User: The target is a C-type lectin domain-containing protein from Aspidochirotida, possibly just one domain of it.

Target sequence: MFGKVFFTVLATSVACSFAACPSLWTEFDGTCYRYIGNPILNWQDAEAFCVMEGSHLVSIHSQAEYDFVLTYWRSARDEVKNLDIYPFKGAAKSPFLHIGLNDKMTNGDFVWTDNTEVVFTDWMPRNPTLSETEEGVMIWDRPIPNAGLWNDIPSRGVVLRSAFMCKK

Starting minibinder: QIDYKALSKEERRAALKKIADEYKARMLADPDDGDARIQFAISGSSYASSIDDEDEREKAFFETAALLNQ

Predicted starting complex, target first:
């Protein structure tokens, strides 16, 4: 009697429900992203935070995805403030964003924490420096040329705490 | 540029300290130089991270942070 009702409901659910991201997550091209500007964390702790949310630090695979990440970050960071974010004592906006690129497993071999293929990068000139092992990557949004380019940085310690973005 | 992978641990730490000291000097000479401050945050953290002794490493991280907050 109700067997056709089961098939109709399943088809409708598959077609409609999988476009939506969870509450507090922003959708772009079928993927979910969340900017975290509070707490600010070092790179290693930021990845751990994203993992606890069932995600990873954001990976970036195209110019279009990169443009989305930058636009979302720049818009969202005005609503989160940390007056102790160096290097801008008293700054209202974080100049840094931790992303999932890292060489923690093998120095100089950069991979995404979500294990997707590295097919896009936008390194700041003369980066990666490889000045230290077990590094993460951050985007540095300078107010002048080279804004929004990537630096390899120490993955731990109390100095380079920053906002980050999760992706799932 | 420096090929850090070719250096010994001690040579790498010495090179990192020299770079950090250069950016620290620039930051202190011009408090409005935001680039020098950011470069010191990065280089000072790289130097601190290169220290093997845990207590000395944490001390170096805190000293770097203290200078950035002056």
């Amino acid at each position: 009697m109700f067997g056709k009702v089961f098939f109709t409901v399943l088809a409708t659910s598959v077609a409609c429900s999988f476009a939506a991201c969870p509450s507090l997550w922003t959708e772009f091209d079928g993927t979910c992203y969340r900017y975290i500007g509070n707490p600010i964390l070092n790179w290693q702790d930021a990845e751990a935070f994203c993992v606890m949310e069932g995600s990873h630090l954001v990976s970036i695979h195209s110019q279009a995805e990169y443009d989305f990440v930058l636009t979302y970050w720049r818009s969202a960071r005005d609503e989160v403030k940390n007056l102790d974010i160096y290097p801008f004592k008293g700054a209202a906006k974080s100049p840094f964003l931790h992303i999932g690129l890292n060489d923690k497993m093998t120095n100089g071999d950069f991979v995404w924490t979500d294990n997707t293929e590295v097919v896009f990068t936008d390194w700041m000139p003369r980066n990666p420096t490889l000045s230290e092992t077990e590094e993460g990557v951050m985007i540095w949004d300078r107010p002048i040329p080279n804004a929004g380019l990537w630096n390899d940085i120490p993955s731990r310690g109390v100095v380079l705490r920053s906002a980050f973005m999760c992706k799932k | 540029q420096i090929d850090y992978k070719a250096l010994s641990k001690e040579e790498r730490r010495a090179a990192l300290k020299k770079i950090a000291d250069e950016y620290k000097a620039r930051m202190l000479a011009d408090p409005d130089d935001g680039d020098a401050r950011i470069q010191f945050a990065i280089s000072g953290s790289s130097y601190a991270s290169s220290i093997d002794d845990e207590d000395e490493r944490e001390k170096a991280f805190f000293e770097t942070a203290a200078l950035l907050n002056q």

How does this design sit on the target?

Expert: Every structure and outcome here reflects a model's prediction, with nothing measured in a lab. The binder runs from position 1 to 70, so higher numbers always belong to the target.

The binder's second helix supplies most of the interface. I38 rests on target F88, F96 and W140, I42 on M138, W140 and I153, and D35 forms a salt bridge with R142. From the third helix, F61 and T64 reach target G157 and V159, while Y4 and L16 lie against the target loop at S131.

User: What does Q1D/K5S/A65F/N69Y do?

Expert: Q1 rests on target R126, K5 grazes N107 and L130, A65 grazes V159, and N69's backbone hydrogen-bonds to K89. This candidate is less likely to bind, by the model, so the start remains the incumbent, the best design so far. No reliable pose emerges to show which mutation is responsible.

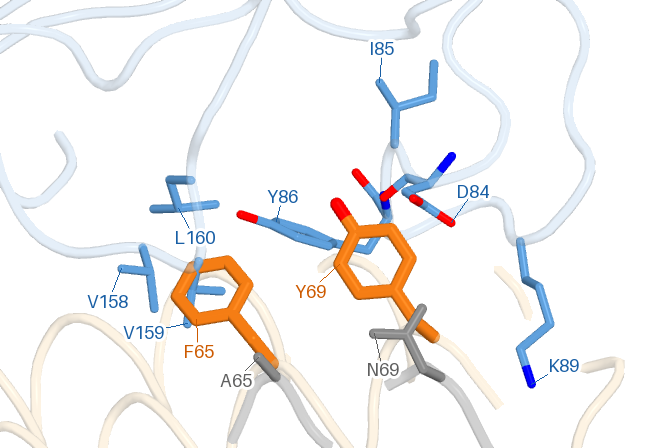
N69Y and A65F are overlaid on the earlier pose near target Y86, K89 and V159, with old side chains gray, new ones orange and target residues blue. In every panel, a dashed line is a polar contact in that particular model; a bond that most other predictions lack is treated as absent in the text.

User: What about Q1R/Q39R/S49M/F62Y?

Expert: Q1 touches target R126, Q39 touches W140 and S49 touches P154, while F62 has no consistent partner. The set is predicted to boost binding greatly and becomes the incumbent. M49 reaches both E132 and P154, Y62 meets V158, and D35 gains contact with W140. R39 keeps W140, though it and R1 sit near like charges, R142 and R126 respectively. Broader packing may outweigh that repulsion, but no single mutation can be credited.

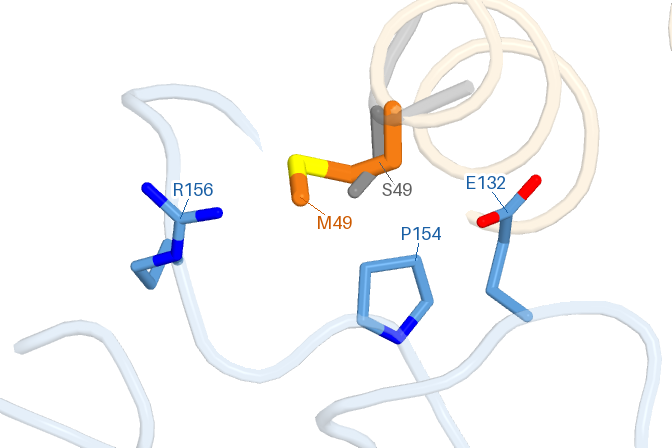
S49M is shown with target E132, P154 and R156.

User: How does R1W/K5L/S45W/A65I fare?

Expert: R1 is near target R126, K5 hydrogen-bonds to N107's backbone, S45 lies against P154 and L160, and A65 brushes V159. By the score, the candidate is far inferior, and it cannot be placed reliably. Tryptophan may be too bulky for the serine's space, though the other mutations could also contribute.

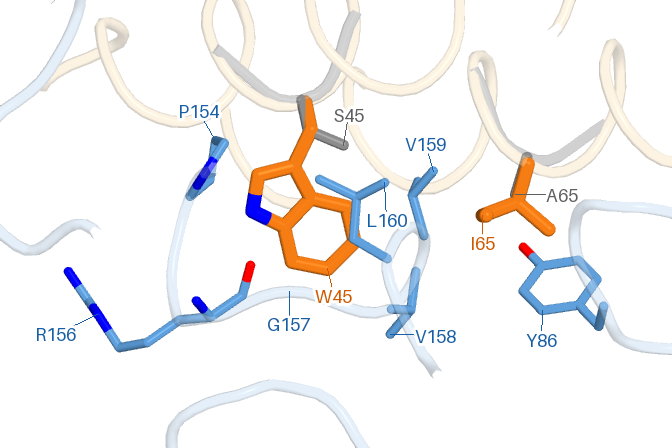
S45W and A65I are overlaid on the earlier pose beside target P154, V159 and L160.

User: And Y4F/K5L/S45E/L68F?

Expert: Y4 contacts target S131 and L68 contacts P87, with K5 and S45 placed as before. Binding is predicted to diminish sharply, and the pose is uncertain. Leucine cannot make lysine's side-chain hydrogen bond, and glutamate would put a charge beside nonpolar P154 and L160. Either could matter.

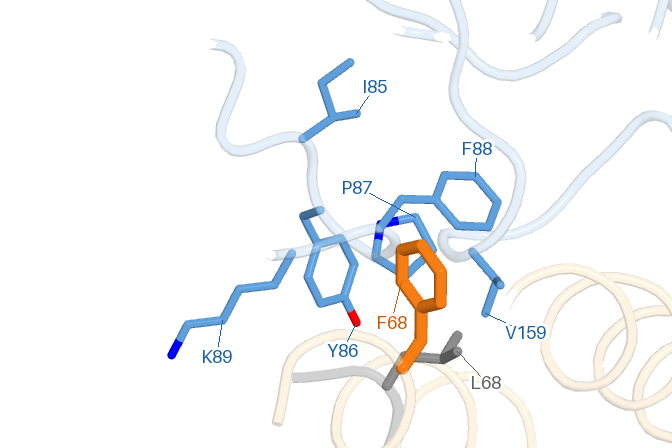
L68F is overlaid on the earlier pose near target P87, F88 and V159.

User: What happens with R39E/S45A/A65G?

Expert: R39 lies on target W140 near R142, S45 meets P154 and L160, and A65 skims V159. The model rates this candidate much less likely to bind and finds no dependable pose. Glutamate might have complemented R142, but any benefit could be offset by lost packing or by glycine loosening the third helix.

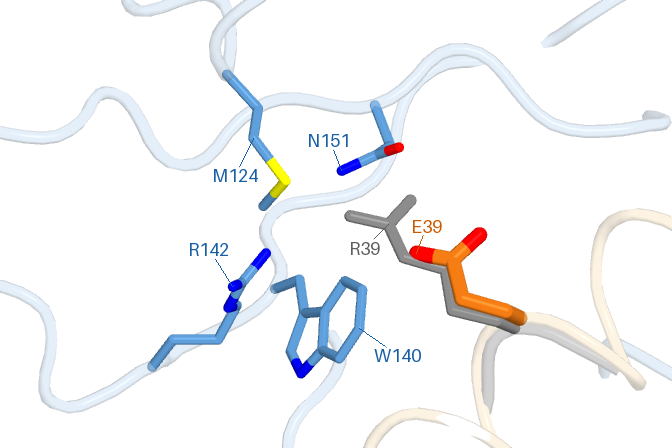
R39E is overlaid on the earlier pose beside target W140 and R142.

User: How about I42L/T64V/A65L?

Expert: I42 sits against target M138 and I153, and T64 against V159, which A65 only brushes. The result is far inferior by the score, with no trustworthy placement. Even conservative mutations alter branching or remove a hydroxyl, which might spoil a close fit, but their effects cannot be separated from A65L's.

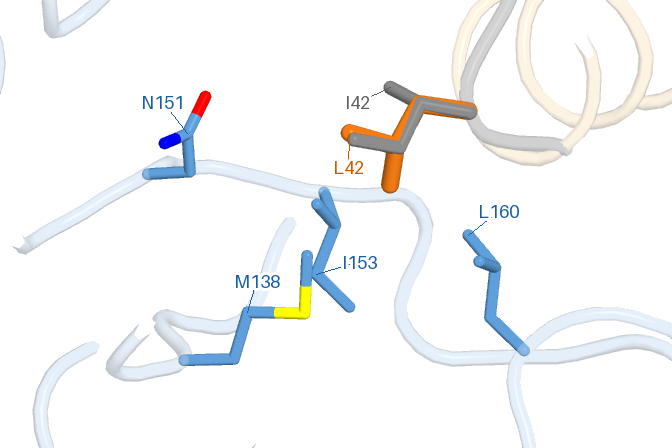
I42L is overlaid on the earlier pose among target M138, I153 and L160.

User: What comes of Y4W/D32E/A36L?

Expert: Y4 rests on target S131, while D32 and A36 have no lasting target contact. This candidate is more likely to bind, by the model, and all three mutations carry forward. W4 keeps S131 and hydrogen-bonds to T129's backbone, plausibly anchoring that loop through its ring NH. Elsewhere, L16 meets T133, S46 hydrogen-bonds to it, I38 gains P87, and M49 leaves P154. E32 and L36 still lack steady partners, but could help through the binder's fold.

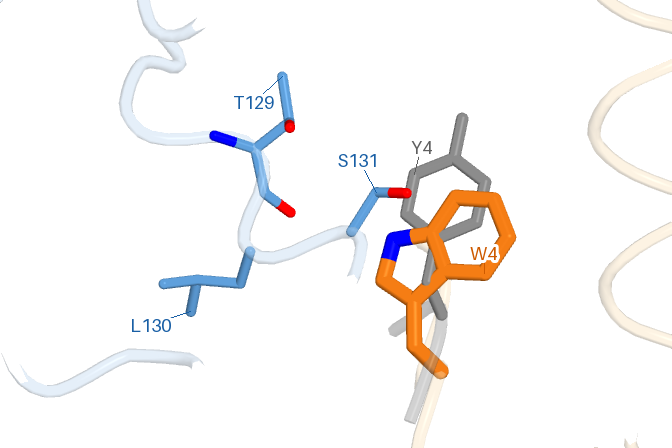
Y4W is shown with target T129, L130 and S131.

User: What does R39T/A41L/F61Y/A65K do?

Expert: In the new incumbent, R39 touches target W140 near R142, A41 touches P87, F61 meets R156 and G157, and A65 meets Y86. These mutations are predicted to diminish binding greatly, leaving the pose unresolved. Enlarging two interface alanines may crowd the target, though the cause is not isolated.

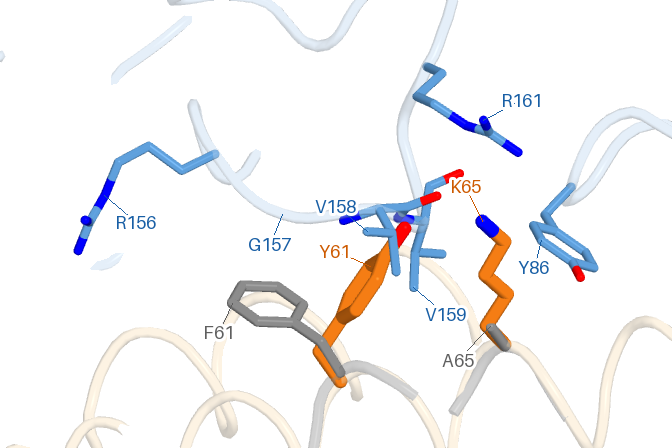
A65K and F61Y are overlaid on the earlier pose near target Y86, R156 and G157.

User: And W4L/D35Y/Q70D?

Expert: W4 engages target T129 and S131, D35 touches W140 and pairs with R142, and Q70 grazes K89. The candidate is inferior by the score. Y35 keeps W140 but loses the salt bridge, and neither L4 nor D70 holds a contact. L16 also leaves T133, I38 leaves P87, and R39 is no longer near R142. Losing both the hydrogen bond and the charge pair is a likely cost.

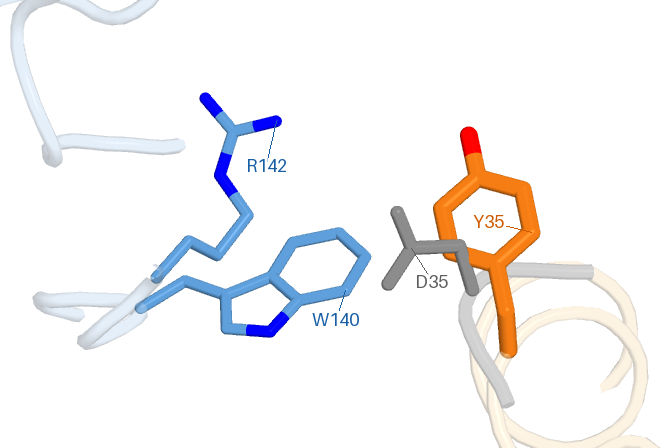
D35Y is shown with target W140 and R142.

User: What about R12M alone?

Expert: R12, in the first helix, forms a salt bridge with target E132. With methionine there, the design is far less likely to bind, by the model, and has no settled pose. This suggests that acidic E132 needs a positive partner.

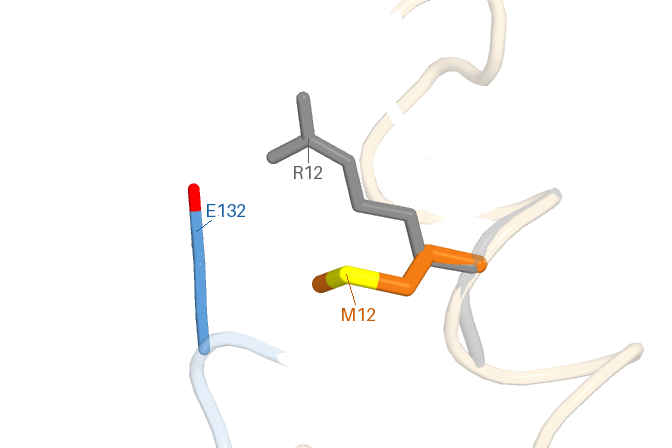
R12M is overlaid on the earlier pose beside target E132.

User: And L16K?

Expert: L16, also in the first helix, leans on target T133. The mutation is predicted to boost binding and joins the incumbent. K16 retains T133 and forms a salt bridge with E132, while R12 loses its own. S46 adds a backbone hydrogen bond to T133, though I38 loses P87 and N69 loses its bond to K89. Lysine probably suits this spot because its carbon chain packs while its tip supplies the charge.

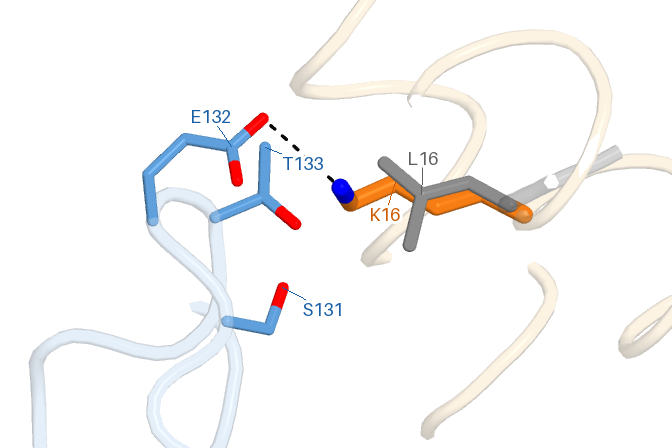
L16K is shown with target S131, E132 and T133.

User: How does A41W fare?

Expert: A41, in the second helix, now only skims target V159 and L160. By the score, tryptophan is far inferior, and no convincing pose emerges. Light contact need not mean spare room, and the large ring probably keeps the helix from seating.

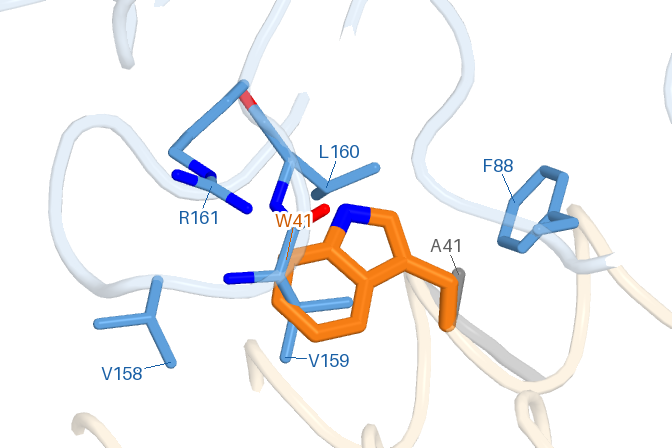
A41W is overlaid on the earlier pose near target F88, V159 and L160.

User: What happens with L68K?

Expert: L68, in the third helix, lightly touches target V159. Predicted binding diminishes steeply, and the placement becomes uncertain. A charge may be unwelcome by this nonpolar patch, or leucine may support the binder's fold. So faint a contact does not explain the drop alone.

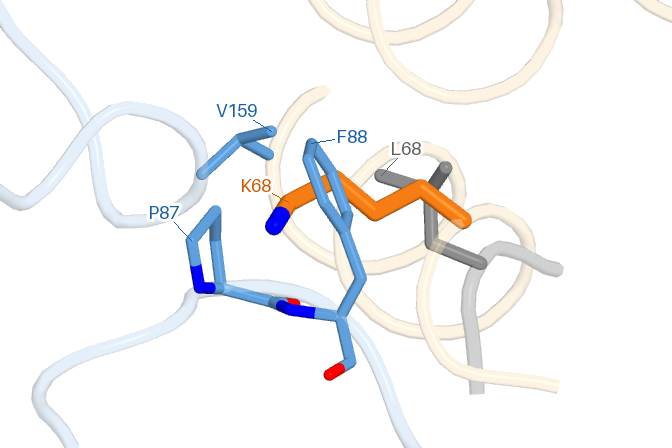
L68K is overlaid on the earlier pose near target P87, F88 and V159.

User: What does R1K do?

Expert: R1 lies against target R126. Lysine makes the design less likely to bind, by the model. K1 has no steady partner, and S46 loses its packing and hydrogen bond with E134, although S45 gains L160. Since the charge is unchanged, arginine's flat end group may simply fit R126 better.

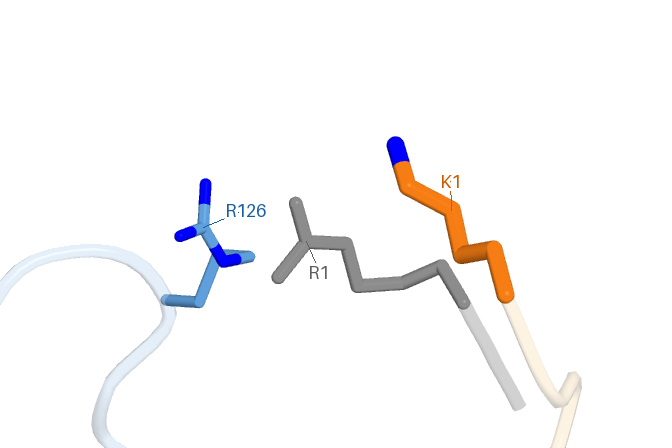
R1K is shown with target R126.

User: And T64S?

Expert: T64 presses on target V159 from the third helix. This candidate is far inferior by the score. S64 hardly reaches V159, and again S46 loses E134 while S45 gains L160. Serine keeps the hydroxyl but lacks threonine's methyl group, which probably provides the nonpolar contact with valine.

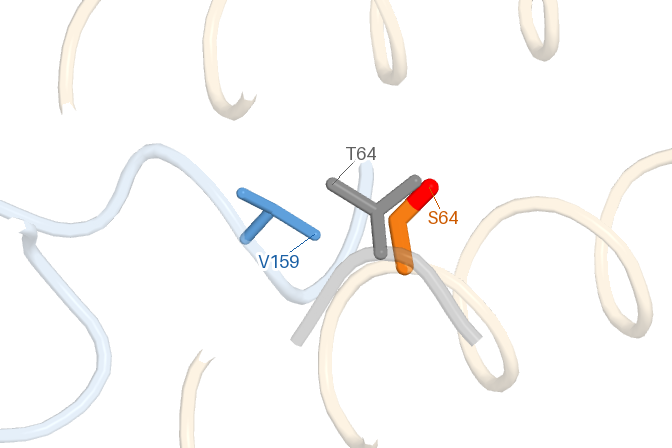
T64S is shown with target V159.

User: How about A41M/M49N/Y62D/N69R?

Expert: A41 brushes target V159 and L160, M49 rests on T133 and R156, Y62 covers V158, and N69 grazes P87 and K89. The model finds binding much less likely and offers no reliable pose. Shorter polar side chains at 49 and 62 may sacrifice packing, while methionine may crowd position 41.

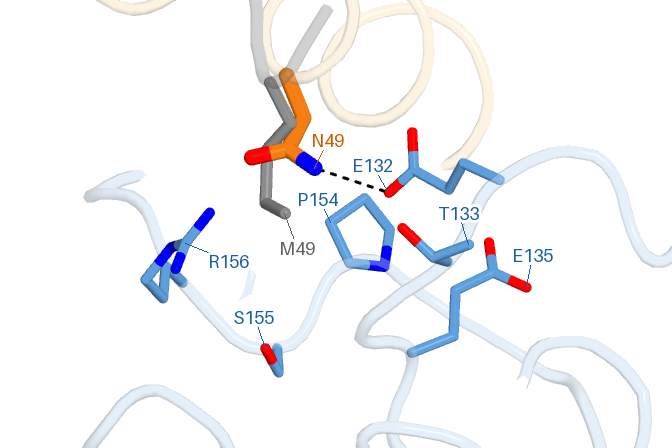
M49N is shown with target T133, P154 and R156.

User: What comes of M49L/A65M/N69L?

Expert: M49 contacts target T133 and R156, while A65 just reaches V159, and N69 just reaches P87 and K89. Together the mutations are predicted to diminish binding greatly, with no clear placement. Branched leucine may lack methionine's reach, or position 65 may not accept the extra bulk.

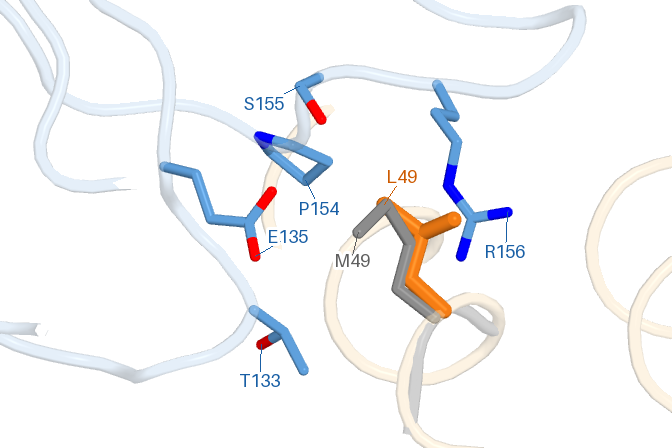
M49L is overlaid on the earlier pose near target T133, P154 and R156.

User: What about R1K/R39I/L68A?

Expert: R1 touches target R126, R39 lies on W140 near R142, and L68 skims V159. The combination is far inferior by the score. I39 keeps W140 without the like-charge pairing, but K1 loses R126 and A68 merely grazes P87. K16 and S46 also lose their contacts with T133. A looser hold on that loop may outweigh any relief from repulsion.

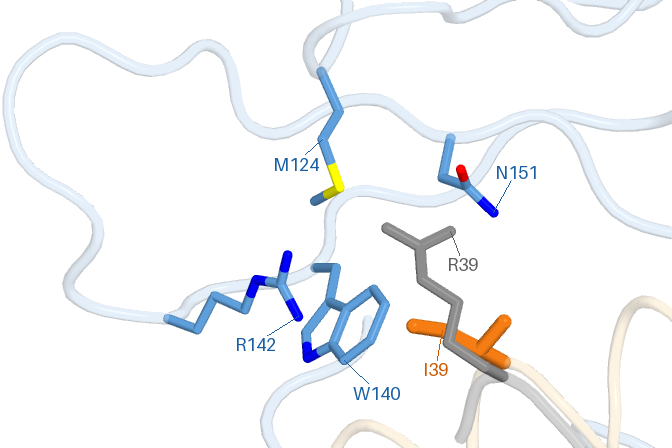
R39I is shown with target M124, W140 and R142.

User: And K16F/M49P/Y62F?

Expert: K16 pairs with target E132 and touches T133, M49 meets T133 and R156, and Y62 meets V158. By the model, this candidate is far less likely to bind, and its pose is undetermined. Phenylalanine cannot replace the salt bridge and proline tends to disrupt helices, so both are plausible causes.

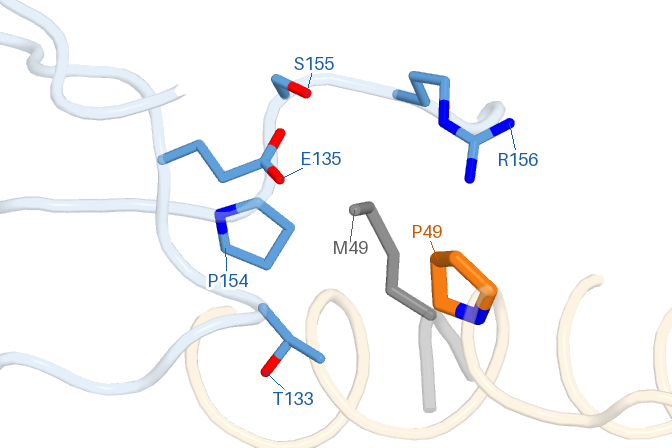
M49P is overlaid on the earlier pose beside target T133, P154 and R156.

User: Which design comes out best overall?

Expert: The incumbent carrying Q1R/Y4W/L16K/D32E/A36L/Q39R/S49M/F62Y is far superior to the start by the score, and its interface is predicted with confidence.

Final sequence: RIDWKALSKEERRAAKKKIADEYKARMLADPEDGDLRIRFAISGSSYAMSIDDEDEREKAFYETAALLNQ

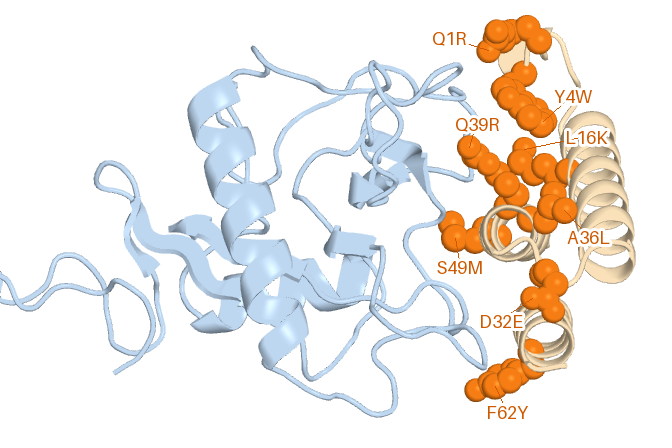
The final complex shows the target in pale blue and the binder in pale orange, with side chains that differ from the start as orange spheres.

User: What does this target want from a binder?

Expert: The predictions favor a nonpolar center, with binder I38 on target F88, F96 and W140, and I42 on M138, I153 and L160, flanked by acidic D35 facing R142. Along the target's polar loop, they favor a positive partner for E132, best supplied here by K16, and hydrogen bonds from W4 to T129 and from S46 to T133 and E134.

Across target R156 to V159, they favor flexible M49, aromatic F61 and Y62, and T64 with its methyl group. Arginine is preferred to lysine at position 1, and R39 is accepted on W140 despite nearby R142. Support for W4, R39, M49 and Y62 comes only from combined mutations, and I38 and S46 are judged by contacts alone.

The predictions argue against leaving E132 unpaired, placing a large ring at 41, trimming T64 or putting lysine at 68. More tentatively, they favor keeping S45 and A65, since every candidate that changes either is inferior by the score, though always alongside other mutations.